The target was a toxin of the RelE/ParE family, from a type II toxin-antitoxin system of Gemmatimonas sp. Its binding site combined one face of a helix, neighbouring loops and the C-terminal tail.

Target sequence: MPRPVLPTPVADADIADAFAWNEVRVRGHGSDFLAELAATFSFLEEFPGAYLKMRGETRRAVVLRFPYGVFHLVDPDSTSVTGVLHFRRDPPAWPVNTDV

Starting minibinder, 93 residues: SLKEDAEYNRRELKRYKEIYVQAQYLLAEFEQELEELLAKEKKSEEEEKLIRELKQAIEQTKRNIPYSLRKVKEFKRLYAESEERYEEWLRRQ

Computed backbone of the complex, before any changes:
Amino acid sequence: MPRPVLPTPVADADIADAFAWNEVRVRGHGSDFLAELAATFSFLEEFPGAYLKMRGETRRAVVLRFPYGVFHLVDPDSTSVTGVLHFRRDPPAWPVNTDV
Amino acid sequence: SLKEDAEYNRRELKRYKEIYVQAQYLLAEFEQELEELLAKEKKSEEEEKLIRELKQAIEQTKRNIPYSLRKVKEFKRLYAESEERYEEWLRRQ
């Protein structure tokens, strides 16, 4: 079974802020952000150690199509999401295979 | 139920497609970062450590991609089969 990905209360607040910010800018973008965030959580459930450590034991995953990092700690039985924060990063331009 | 089976398979198919796409993006990101580090003429101790970590992460991500693709193919078949069983049940009502 995949290990659960569990947001802290701080991360829950971050998610709510990100939803509101994106929805205010364009109606529907908050929901699109949540969908991409859910995909990131699914990835971390399957591959919790896939992202490199950035500072101490904290790792940062990327939300596709949105400039947000998902900060997380990999524990023995779970992955704790400690923050969901805006950053600026150019998305990769490399082709990937989406025909599946 | 037949409906619940089809819905479960549909959600798992969507989930593994997303995982497969994200694994490919992560590999591309790691490979770009590694290429940029390798091109530098002088590297700090921290950069040399990052190069080793990136190489290990690339190897693991290369394994994660075909695993994810196998799961996509598995749930493609399961969804098609469960959807057909549910549609047949509906036709009989």

The binder's first helix made most of the contacts, supported by its second. Every structure and outcome here was computed, and none came from an assay. Each candidate was built on and compared with the incumbent, the best design so far.

## Candidate 1

The substitutions were L13F, Y20W and Q22Y. Binder L13 had no steady contact, and Y20 lay against target V100. Q22 touched target F43 and L64 and hydrogen-bonded to Y51 and the V62 backbone. So altered, the binder was predicted to bind far less readily. No reliable pose emerged, so the contacts offered no explanation.

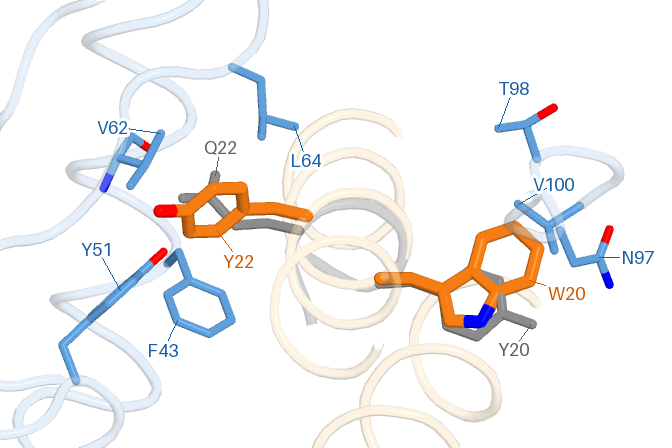
Q22Y and Y20W overlaid on the incumbent's pose near target F43, Y51 and V100, with old side chains gray, new ones orange and target residues blue. Dashes in these pictures mark polar contacts in a single prediction; the discussion ignores those that don't recur across predictions.

## Candidate 2

Y20W and Q22Y came next with E29D, which shortened a glutamate salt-bridged to target R89. Put simply, the modelled binder stuck much less tightly. It could not be placed with confidence, and suspicion fell on the two substitutions shared with candidate 1.

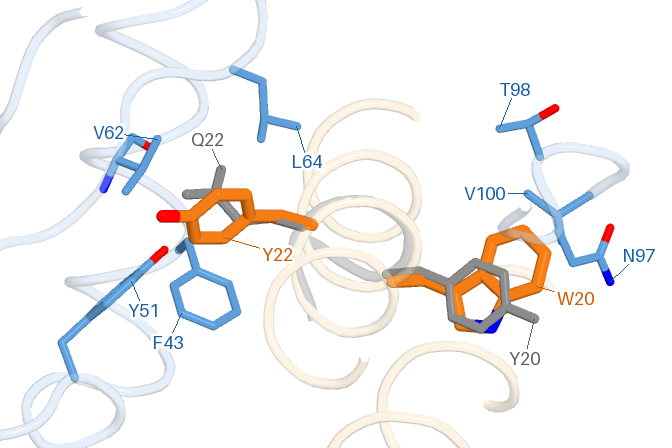
Q22Y and Y20W overlaid on the incumbent's pose near target Y51, L64 and V100.

## Candidate 3

A23L and L50N replaced binder residues that grazed target F43 and L52, respectively. Predicted binding was greatly diminished. No dependable pose remained. Leucine may have crowded the interface, or asparagine may have cost hydrophobic packing.

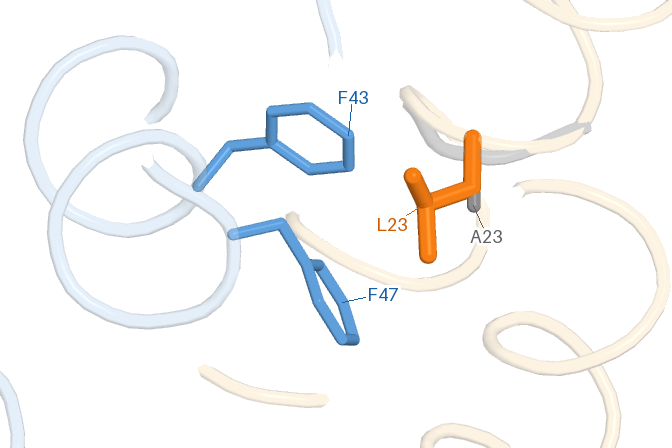
A23L overlaid on the incumbent's pose beside target F43 and F47.

## Candidate 4

This candidate combined E29D, F30Y and Y67H. Binder E29 had paired with target R89, F30 had rested on L52, and Y67 had touched E46 and F47, hydrogen-bonding to E46. The prediction placed it above the incumbent, and all three substitutions were carried forward.

Y30 kept its packing and added a hydrogen bond to the target's L52 backbone. H67 retained the E46 bond and the F47 contact. D29 gave up R89 and only brushed target W94, while binder R15 lost its salt bridge to E46. Tyrosine's added hydroxyl plausibly helped, though no substitution was isolated.

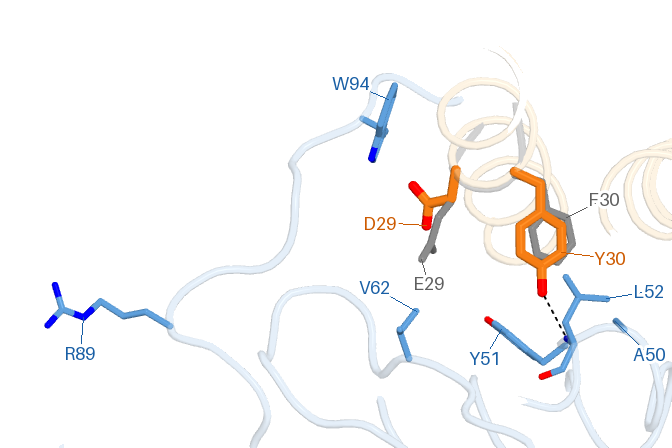
F30Y and E29D with target L52, R89 and W94.

## Candidate 5

I19V trimmed a side chain nestled among target S42, F43, E46 and F47, while A57D replaced an alanine against target L52. Carrying both, the binder was severely impaired in predicted binding. Its placement became uncertain. Valine may have underfilled the site, or a charge beside leucine may have been costly.

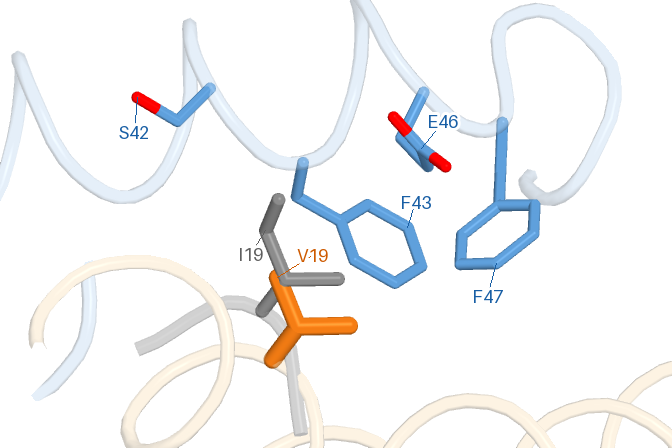
I19V overlaid on the incumbent's pose among target S42, F43, E46 and F47.

## Candidate 6

E12M changed a residue without steady contact, and Q22R replaced the glutamine touching target F43 and bonding to Y51. The result was a gain in predicted affinity, and both were carried forward.

M12 remained off the interface. R22 formed a salt bridge with target E36, hydrogen-bonded to its backbone, and lay along A39, T40, F43 and L64. Binder R15 regained its bridge to target E46 and bonded to S42, while binder E53 loosened from L52. Arginine was the likelier contributor, since its long stem could pack while its charged tip reached an acid.

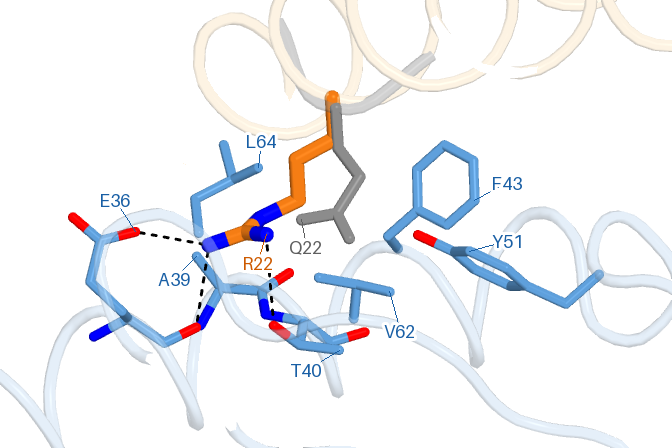
Q22R with target E36, A39, T40, F43 and L64.

## Candidate 7

R22Y replaced that arginine, alongside E35A and E83N at binder positions lacking steady contact. The binder was now expected to engage the target far less readily. No trustworthy pose was found, but losing the charge pair with target E36 was a plausible cost.

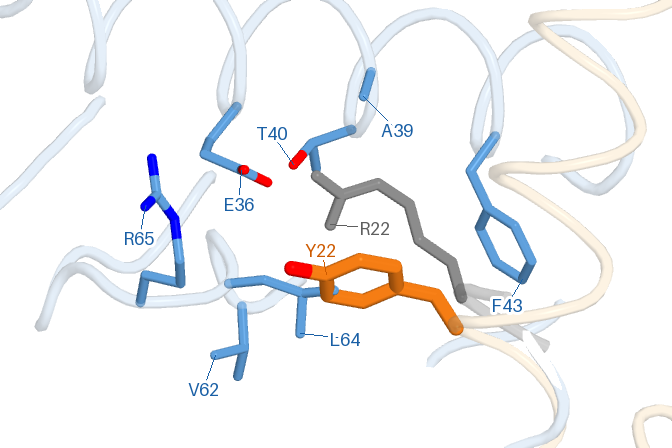
R22Y overlaid on the incumbent's pose near target E36, F43 and L64.

## Candidate 8

A23F enlarged the alanine grazing target F43, and L54I reshaped a leucine resting on target L52. In short, the pair made the modelled binder hold less tightly. F23 packed against target F43 and F47, but binder I19 lost its packing on S42 and E46, and I54 scarcely reached L52. The ring may have gained its contacts at a neighbour's expense.

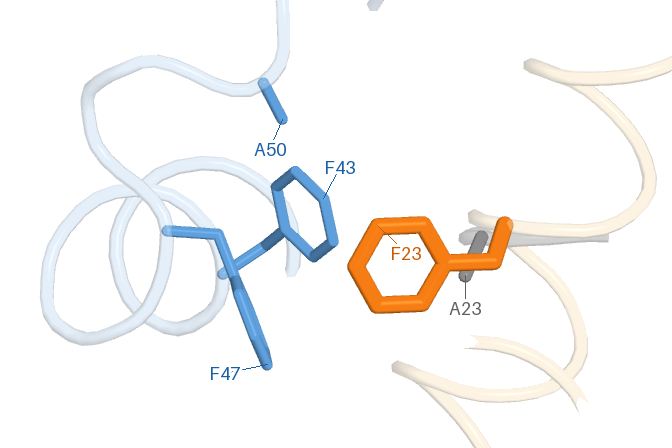
A23F with target F43, F47 and A50.

## Candidate 9

Here R15A, Q24E and L69M were examined. Binder R15 had bonded to target S42 and bridged E45 and E46. Q24 had touched target V96 and N97, bonding to the latter's backbone, and L69 had met V100. Predicted binding fell sharply. The pose shifted, and none of the new residues held a steady contact, probably because attachments to the target's helix and tail were disturbed together.

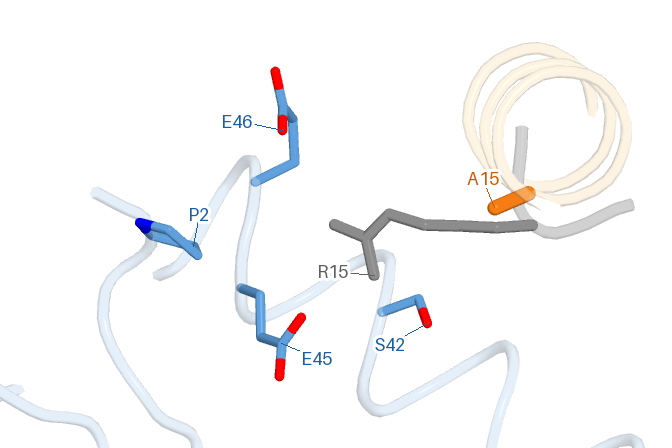
R15A with target S42, E45 and E46.

## Candidate 10

A23I and E53S changed residues lightly touching target F43 and L52, while Q24N shortened the glutamine bonded to the N97 backbone. The computed ranking put this candidate below the incumbent. I23 packed against target F43 and F47, and N24 met T98 but lost the backbone bond. Binder Y25 and A28 lost packing on target V96 and W94, respectively. Either bulk at 23 or shorter reach at 24 could have rearranged the tail contacts.

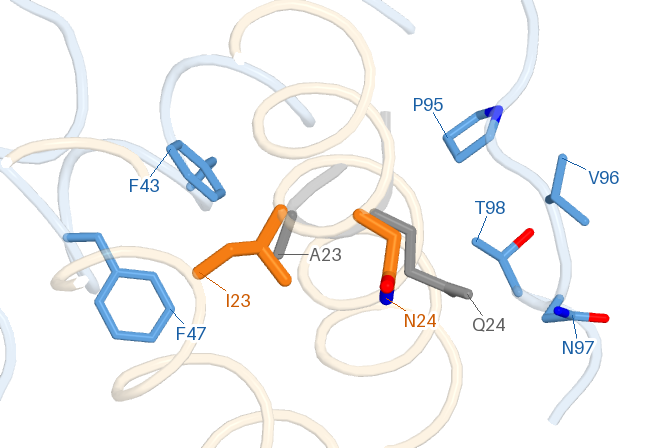
Q24N and A23I with target F43, F47, N97 and T98.

## Candidate 11

The substitutions were K17G, I19E and D29E. Binder K17 had held target V100, I19 had packed against the patch around F43 and F47, and D29 by now rested on W94. With these changes, predicted binding was badly impaired. No reliable pose resulted. Burying a charge beside target E46 seemed unfavorable, and glycine could also have weakened the binder's helix.

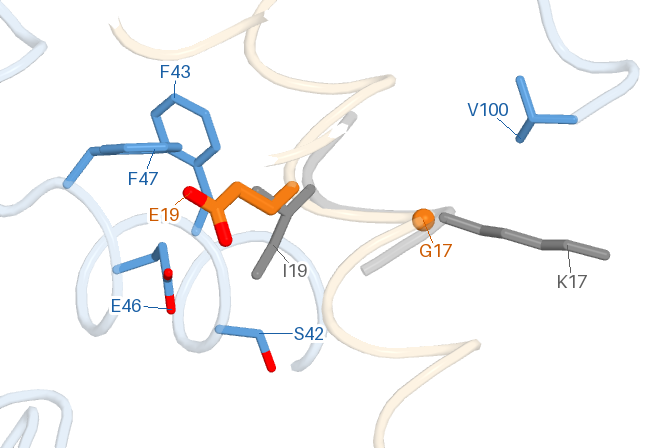
I19E and K17G overlaid on the incumbent's pose near target F43, E46 and V100.

## Candidate 12

Y20W and R22Y replaced the binder's partners for target V100 and E36. This variant showed a large loss of predicted affinity. W20 touched target N97, T98 and V100. Y22 packed broadly and bonded to target Y51 and the V62 backbone, but the E36 interactions vanished, as did binder R15's bond to S42. The new contacts apparently could not compensate.

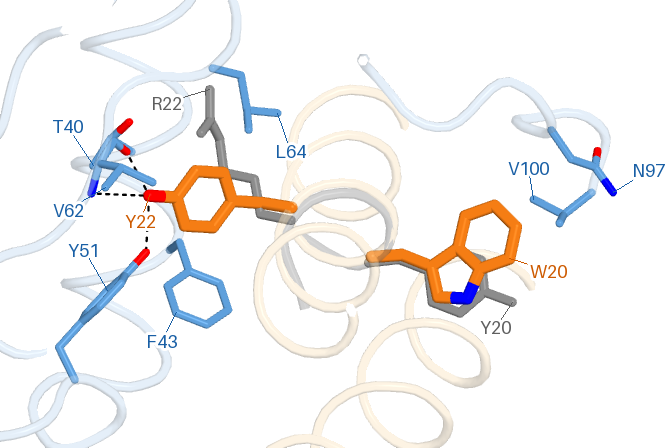
R22Y and Y20W with target Y51, V62, N97 and V100.

## Candidate 13

E18A changed a residue lying on target A39, R22N replaced the partner of E36, and E45K altered a binder position without steady contact. The binder was predicted to associate much less readily. Its pose shifted, A18 lost contact, and N22 only skimmed target V62 and L64. Asparagine was probably too short for this site, although E18A may have contributed.

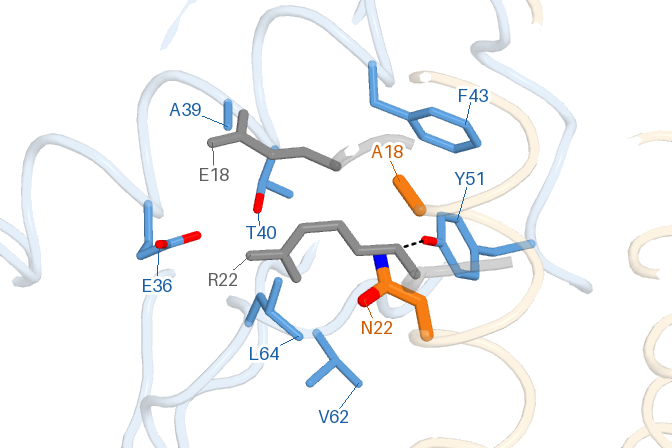
R22N and E18A with target E36, A39, V62 and L64.

## Candidate 14

L13F, away from the contacts, accompanied R22Y, which removed the arginine reaching target E36. Simply stated, the predicted grip was far weaker. The binder had no convincing placement, and position 22 was again the likelier cause.

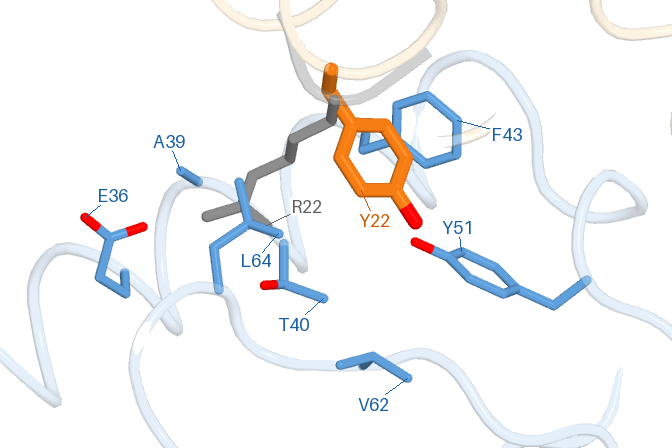
R22Y overlaid on the incumbent's pose near target E36, F43 and Y51.

## Candidate 15

Here the same R22Y substitution was paired with E84K, at another binder position without steady contact. Computed binding was greatly reduced, and the pose was unresolved. Tyrosine had also fared poorly in candidates where it replaced neutral glutamine, suggesting that its rigid ring was a problem beyond the lost charge.

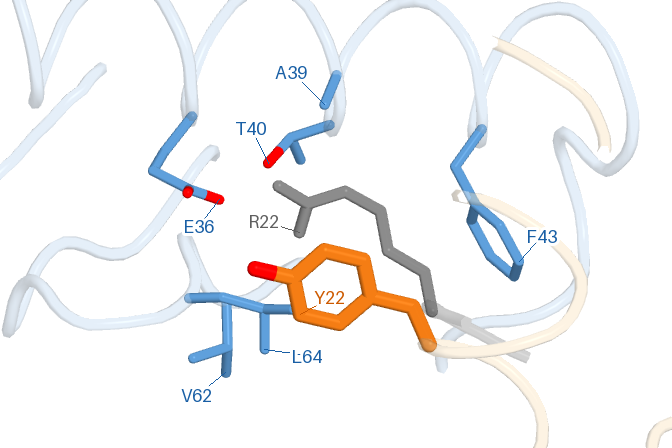
R22Y overlaid on the incumbent's pose near target E36, T40 and L64.

## Candidate 16

Y20W replaced the tyrosine on target V100, and E45K changed a binder residue off the interface. The prediction placed this candidate about level with the incumbent, which was retained. W20 made no steady contact, and binder V21 lost target T98. Those contacts therefore seemed dispensable, which pointed to R22Y as the main liability in candidate 12.

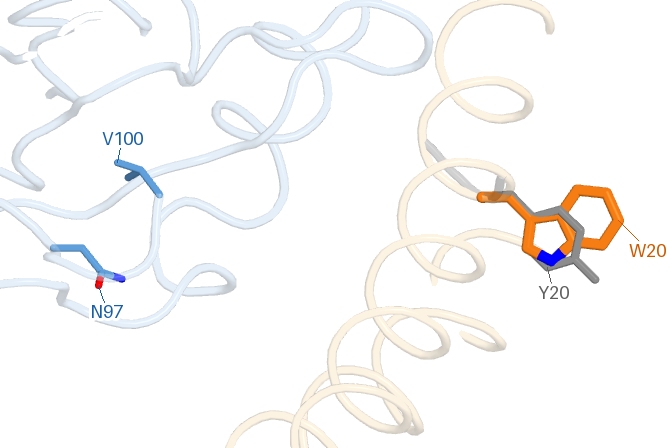
Y20W with target N97 and V100.

## What the target favored

The best design was candidate 6, which carried E12M, Q22R, E29D, F30Y and Y67H. It was predicted to bind better than the start, with a confidently modelled interface.

Final sequence: SLKEDAEYNRRMLKRYKEIYVRAQYLLADYEQELEELLAKEKKSEEEEKLIRELKQAIEQTKRNIPHSLRKVKEFKRLYAESEERYEEWLRRQ

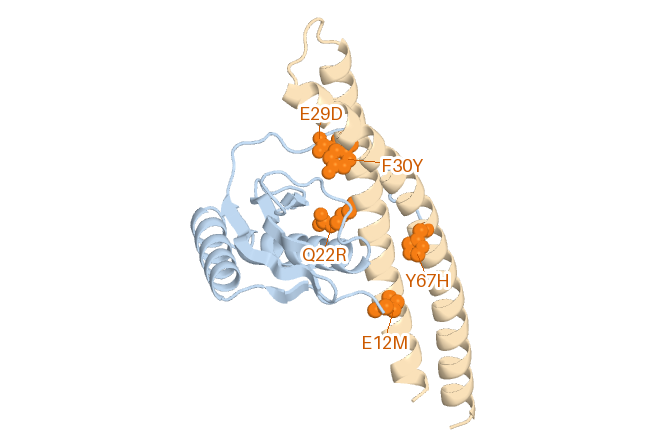
The final complex, with the target pale blue, the binder pale orange and side chains that differ from the start as orange spheres.

The predictions favored a hydrophobic centre, with binder I19 and L26 covering the region around target F43, and a small alanine at 23. Positive residues flanked it: binder R15 met target E45 and E46, and R22 met E36. Position 22 appeared to need a long, flexible, polar side chain, with arginine in the best design.

Around that centre, binder Y16 and H67 hydrogen-bonded to target E46, while Y30, L54 and A57 gathered around target L52. Along the target's tail, binder Y25 supplied aromatic packing, and Q24, K17 and K76 bonded to the backbone. Position 20 seemed to tolerate tryptophan, and the salt bridge from position 29 was not required.

The predictions most consistently disfavored tyrosine at 22. With less certainty, because the substitutions came in groups, they also argued against asparagine at 22, bulk at 23, a smaller or charged residue at 19, a charge at 57, and replacing R15 or Q24.